Side-chain swaps in a nanobody designed against IcaR

The target was IcaR, a bacterial repressor of the icaADBC biofilm operon: MRISKDPEVRRREIIDTAMKVFSQNGYEATSMTDIAKEINVVPGLCYRYFKSKQELYNTAVLIYAKECSAPIIEILNKEGLQLQDYLNLIGDKFIETDGKEQYHDFFHKSGNEMLHKQLEVEIIKLILPYVEKLLDNLNKQNVIHIDDIKYTSAFILYGQMPIINDNTLSSKQKREKIIKIMTKLMI

The starting binder was a nanobody: EVQLVESGGGLVQAGGFLRLSCELRGSTSSNYGIAWFRQAPGKEREFVAGMGAETIYAEFVKGRFTISRDNAKSTVYLQMSSLKPEDTAIYFCARSKYFSSNVLMDFYAYWGRGTQVTVSS

Here is the predicted structure of the unmutated complex.
Amino acid sequence: MRISKDPEVRRREIIDTAMKVFSQNGYEATSMTDIAKEINVVPGLCYRYFKSKQELYNTAVLIYAKECSAPIIEILNKEGLQLQDYLNLIGDKFIETDGKEQYHDFFHKSGNEMLHKQLEVEIIKLILPYVEKLLDNLNKQNVIHIDDIKYTSAFILYGQMPIINDNTLSSKQKREKIIKIMTKLMI
Amino acid sequence: EVQLVESGGGLVQAGGFLRLSCELRGSTSSNYGIAWFRQAPGKEREFVAGMGAETIYAEFVKGRFTISRDNAKSTVYLQMSSLKPEDTAIYFCARSKYFSSNVLMDFYAYWGRGTQVTVSS
């Protein structure tokens, strides 16, 4: 007897359940069988969608990166705003969301450093083209002065990660430090 | 304090149309996952449609229902067409604490009280 469900919903159910179980029990301690048990399916069904725990995680992190980046991308895509408006909107969004991400504790758990860096890279890769476009437009308007849009955009996004990841700083302190450094790079 | 208020349910004949609304009160943020679930008499609550960075629909509503949101009005909609008697259920909207959506019920922290949809033969 086959257990049938919309393949798109079933695939997403496996991904969402995996991240839930990883967060509860730890990545290393979780097997594909554990994920299947949580959904009440045989392990073979999960293997039909994903060849391994690593493949499942890789897919999950891309989806989560897309969810994490979408609000920032929405702001970056706004037209007709001044530089300070973009900084305020992004800064406000950061205050609203910092430390409140669904899997924050999982990614910051000791031993998960490589998993966390994978997520960060995926988020930056998604946001980067939009930062490039925004900075290029502002540069053409003579609002900022950047010789190399591509590499300055990358410096801004990758370079802020030590501040983002500093648990001794409040969200407001992180925002303040990031904007201060970014502004110096753009003037 | 986040509150979700569903409306737009009612009695409709098979093949008919309804639009459910879910007004989100107590928050000005537009960055949260939203989903519709339904519960038929004597059955478990089940996922209908969800909206985050991507939109996901359950197979049983494929092509018949559309989820959407109007951030200016803080309202999420479920446009229902080609309704069938098996669509009869209480429909709940749900919101996460997070900016992502999910097909799992226990992901959602905030729930409306539900609105009844009854589809007659």

The site was mostly helical and rich in charged residues, with each chain numbered sequentially. The binder's CDR3 lay across the target's R12 to K20 and reached its loop around Q102. CDR2 met the target's D6, R12, K66 and E67, and CDR1 its P71 and E96. All structures and outcomes here were computed, so they are plausible guesses rather than measurements. Each variant was compared with the baseline, the best design up to that point.

The first variant made two CDR3 swaps, F99Y and N102R, and its predicted affinity fell sharply. F99 had rested against the target's T97, and N102 against its D16. Arginine might seem a natural partner for aspartate, but the variant could not be placed reliably, leaving the cause unclear.

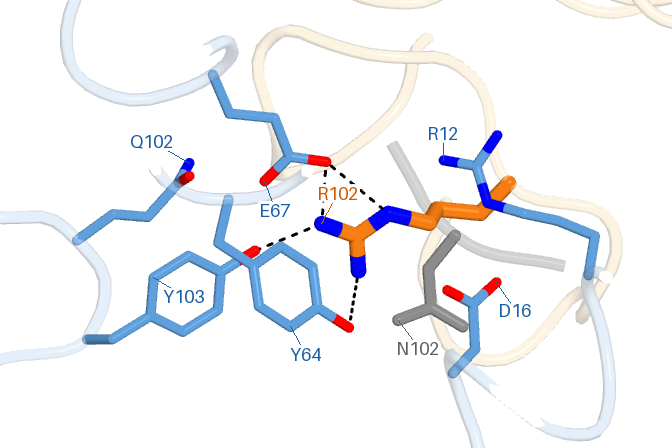
N102R near the target's R12, D16 and Y64, with old side chains gray, new ones orange and target residues blue. Throughout, dashed lines are the polar contacts of just the one model drawn; a bond that most other predictions lack is treated as absent in the text.

For I56L in CDR2 with S101M in CDR3, the computed binding was tighter. Isoleucine had reached only the target's R12, whereas leucine also met E8 and V9. Methionine kept the backbone hydrogen bond to R12 and added contact with it. Both probably exploited the nonpolar stems of charged side chains. This pair became the baseline.

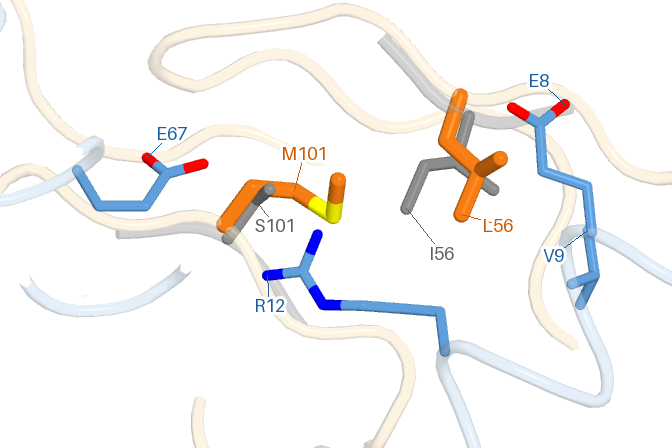
I56L and S101M with the target's E8, V9, R12 and E67.

Next to that baseline, S30Q in CDR1 with L56R was predicted to bind far worse. S30 had only grazed the target's K93, while L56 had covered E8, V9 and R12. A positive charge beside R12 may have been unwelcome, though no dependable pose emerged to show it.

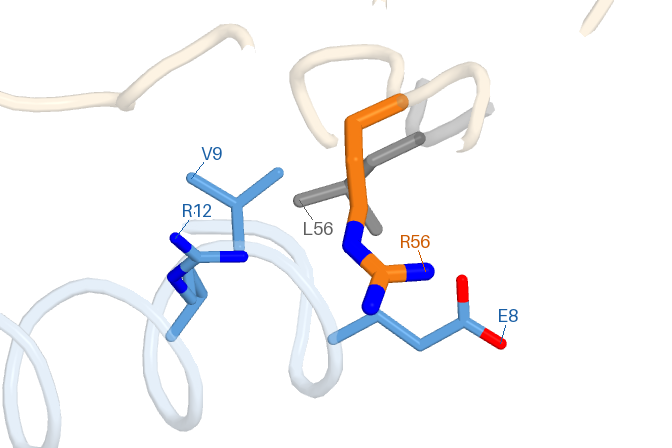
L56R with the target's E8, V9 and R12.

With L56W and V103T, expected affinity dropped steeply. Tryptophan, although larger, held only the target's R12. In CDR3, threonine added a hydrogen bond to the target's D16 but lost valine's close fit against E13 and D16. New polar contacts with the target's D105 apparently did not compensate for these and other losses.

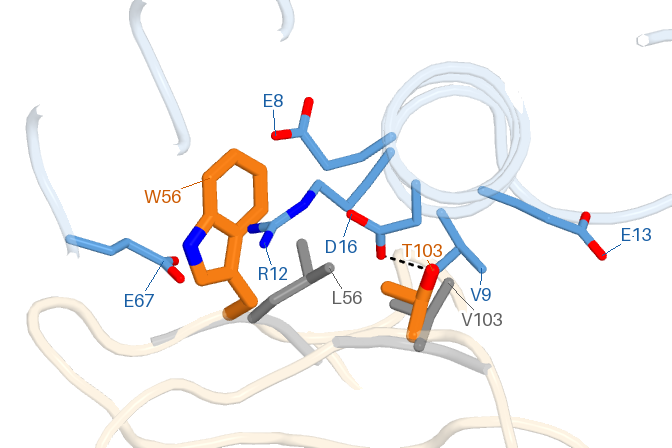
V103T and L56W near the target's V9, R12, E13 and D16.

Computed binding for S100G with N102G, both in CDR3, was stronger. Serine had touched the target's E67 and hydrogen-bonded to its Q102, and asparagine had lain against D16. The glycines barely brushed the target, so contacts did not explain the gain. Glycine permits unusual backbone angles and may have let the loop settle more easily. Both swaps were kept.

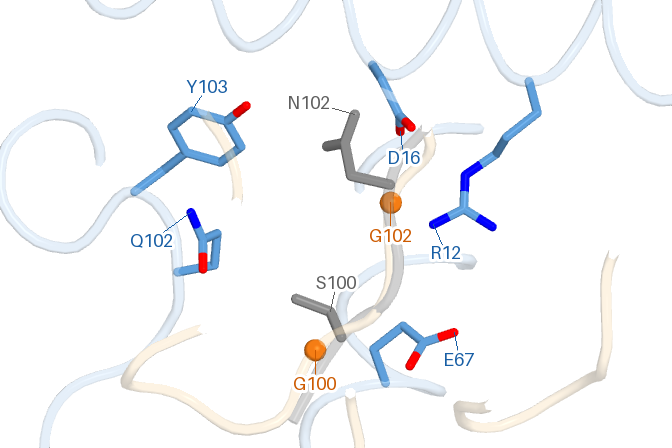
N102G and S100G near the target's R12, D16, E67 and Q102.

Against this baseline, Y57R in CDR2 with F107P in CDR3 bound much worse in the model. Y57 had skimmed the target's V9, and F107 had leaned on its Q102. Proline removes an aromatic surface and constrains the backbone, but with the variant's placement uncertain, that explanation remained a guess.

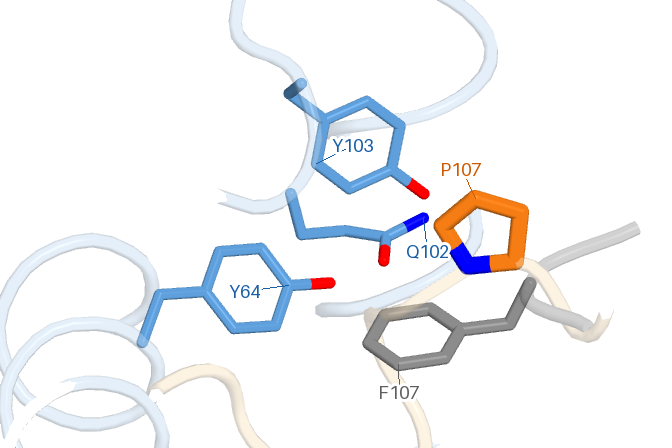
F107P overlaid on the earlier pose, with the target's Y64, Q102 and Y103.

The predicted affinity of the G100I and D106G variant was far lower. It put a branched side chain where glycine had just reached the target's E67, and removed the CDR3 carboxylate that paired with the target's K20. Either could have mattered, and no trustworthy pose resulted.

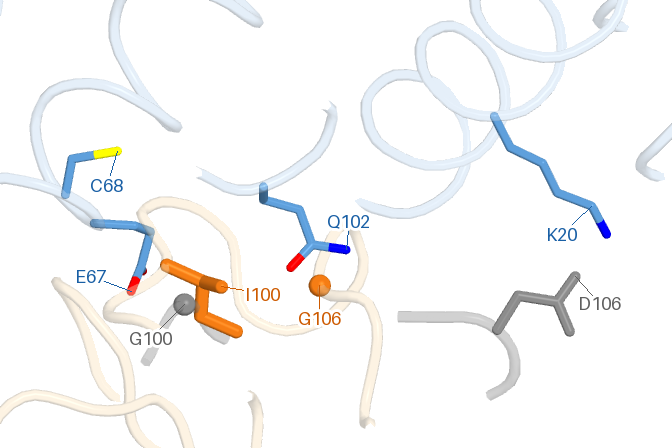
G100I and D106G overlaid on the earlier pose, near the target's K20, E67 and Q102.

For Y32K in CDR1 with A53N in CDR2, the computation gave much weaker binding. Tyrosine had covered the target's A70 and P71, a nonpolar patch, while lysine found no lasting partner. Alanine had sat against the target's K66 and E67, with a backbone hydrogen bond to E67. Asparagine lost that bond and made only glancing contact.

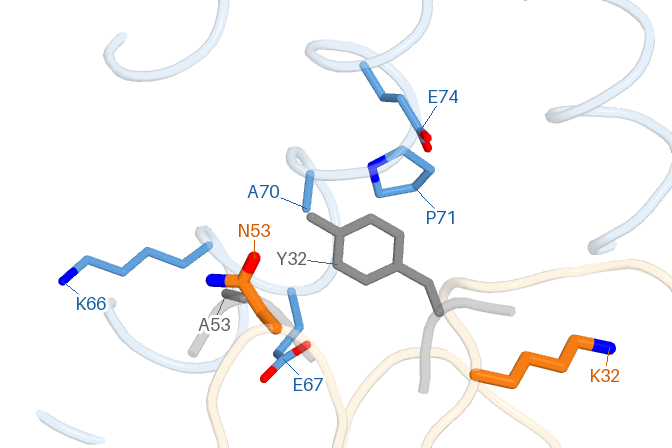
A53N and Y32K near the target's K66, E67, A70 and P71.

Relative to the baseline, A53L with F99I was predicted to bind worse. Leucine touched the target's K66 and A70 but, like asparagine, lost the bond to E67, suggesting that close approach needed a small residue. Isoleucine kept the target's T97 and traded K93 for K100, gaining a backbone hydrogen bond there.

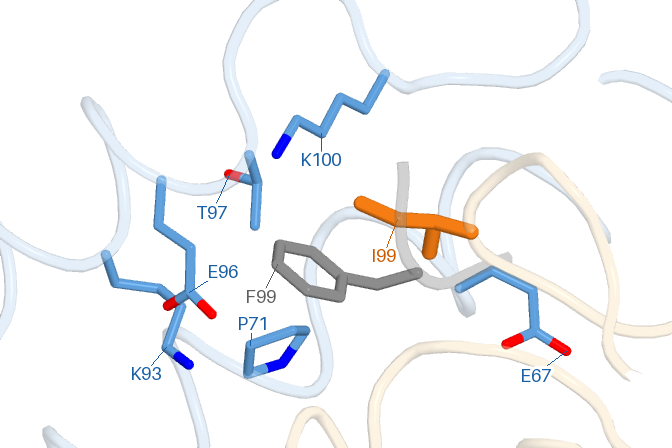
F99I near the target's K93, T97 and K100.

Modelled affinity decreased greatly with L56W and the CDR3 swap Y98P. Tryptophan again engaged less than leucine, only grazing the target's E8 and R12. Tyrosine had stretched along the target's T97, K100, E101 and Q102, and the shorter proline no longer reached Q102.

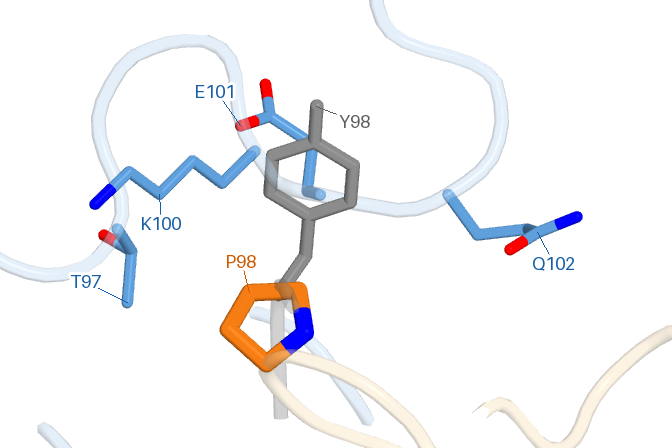
Y98P with the target's T97, K100, E101 and Q102.

Computed binding for G52S in CDR2 with M101S was much weaker. S52 gained a hydrogen bond to the target's E67, which glycine had scarcely touched. However, M101 had by then made backbone bonds to both R12 and E67, and serine kept only the first. The binder's L56 also left the target's V9. Methionine may have helped position the loop, though it was never swapped alone.

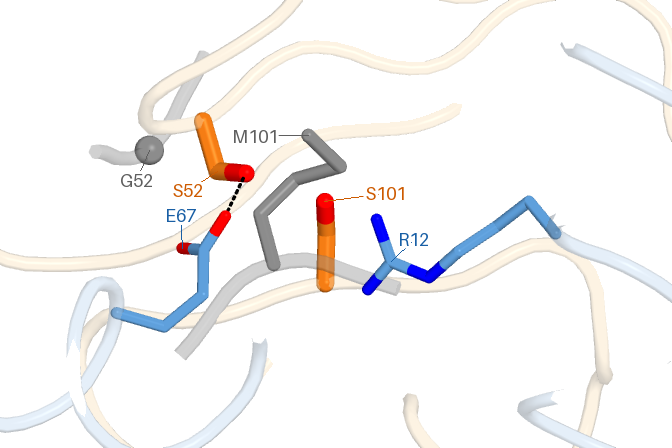
M101S and G52S with the target's R12 and E67.

Compared with the baseline, E54S in CDR2 with L104I in CDR3 was expected to bind better. E54's initial salt bridge to the target's K66 had already faded, and serine perhaps helped by removing a negative charge near the target's E67. Isoleucine kept the target's D16 and exchanged T17 for K20. The binder's D106 also drew against K20, and its Y32 against E96. This variant became the baseline.

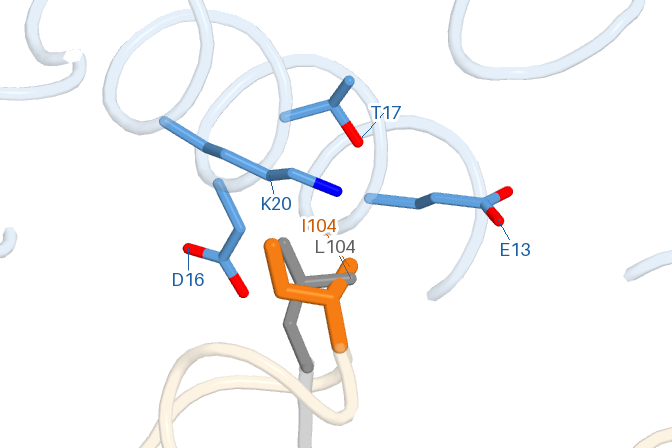
L104I with the target's E13, D16, T17 and K20.

With L56V and G102W, predicted affinity fell a long way. The shorter valine only skimmed the target's E8 and R12, which leucine had held. Tryptophan pressed against the target's D16 and Y64, where glycine had made little contact. The pose shifted, perhaps to accommodate the ring, and CDR1 lost its hydrogen bonds to the target's E74 and K93 and its contact with E96.

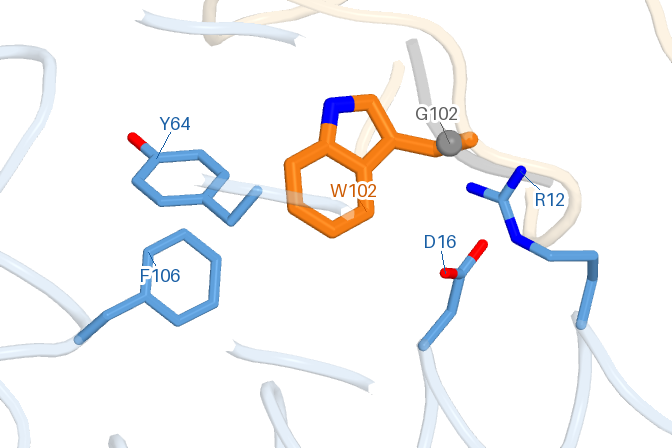
G102W with the target's R12, D16, Y64 and F106.

For L56P with G100A, computed binding was far weaker. Proline kept no stable hold on the target's E8 or R12. Alanine gained contact with the target's Y103, but the binder's N31 lost its bond to K93. Even a methyl group may have disturbed CDR3, although the proline could have accounted for the decline.

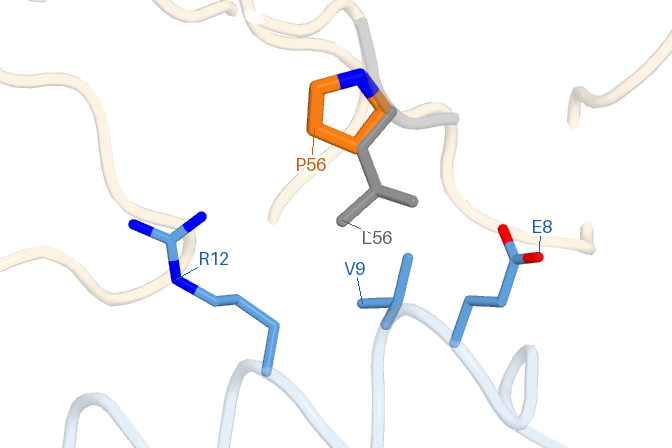
L56P with the target's E8, V9 and R12.

Next to the baseline, V103L with D106G was modelled as binding much worse. Leucine kept the target's R12 and the backbone bond to D16, but traded E13 for V9. Glycine gave up the salt bridge and close contact with the target's K20, plausibly a costly loss.

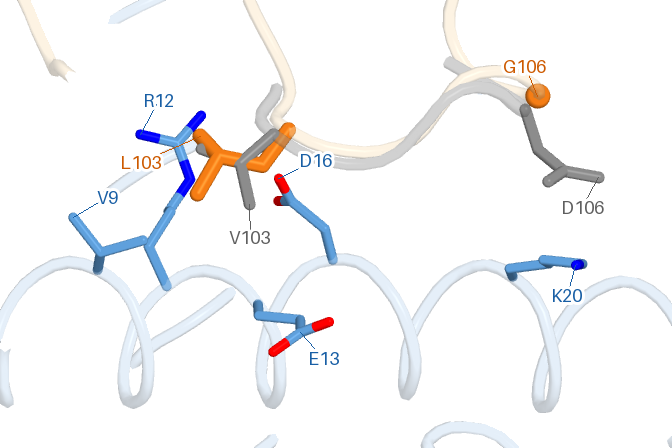
V103L and D106G near the target's V9, R12, E13, D16 and K20.

The best design carried E54S, I56L, S100G, S101M, N102G and L104I. It was predicted to bind far better than the start, with a confidently modelled interface: EVQLVESGGGLVQAGGFLRLSCELRGSTSSNYGIAWFRQAPGKEREFVAGMGASTLYAEFVKGRFTISRDNAKSTVYLQMSSLKPEDTAIYFCARSKYFGMGVIMDFYAYWGRGTQVTVSS

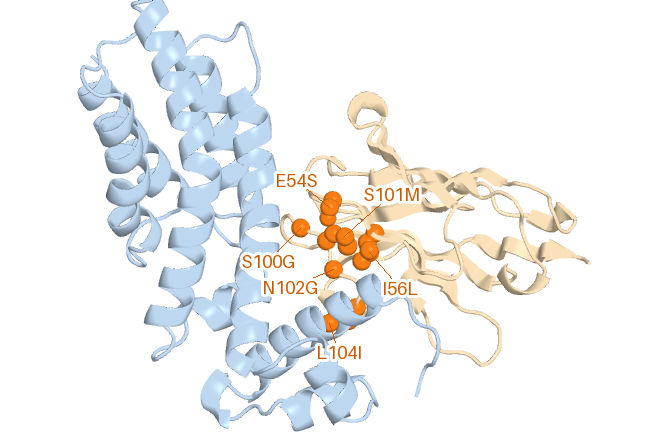
The final complex, with the target pale blue, the binder pale orange and changed side chains as orange spheres.

The swaps came in pairs, so preferences at single positions remained inferences. Along the target's E8 to K20 helix, the predictions favored medium-sized nonpolar side chains on the binder: L56 against E8 and R12, V103 against R12 and E13, and I104 against D16 and K20. They also favored M101, whose backbone bonded to R12, and an acidic D106 to pair with K20.

Elsewhere, they favored keeping the binder's aromatics: Y32 at the target's E96, Y98 along K100 to Q102, F99 among P71, K93, E96 and T97, and F107 at Y64 and Q102. The binder's polar N31 bonded to the target's E74 and K93, while small residues suited binder positions 52 to 54 near E67, and glycine suited 100 and 102.

The predictions argued against replacing the binder's L56, adding bulk at 53, 100 or 102, putting proline at contact positions, or removing the charge at 106. Even on this charged surface, every variant that introduced arginine or lysine was predicted to bind far worse.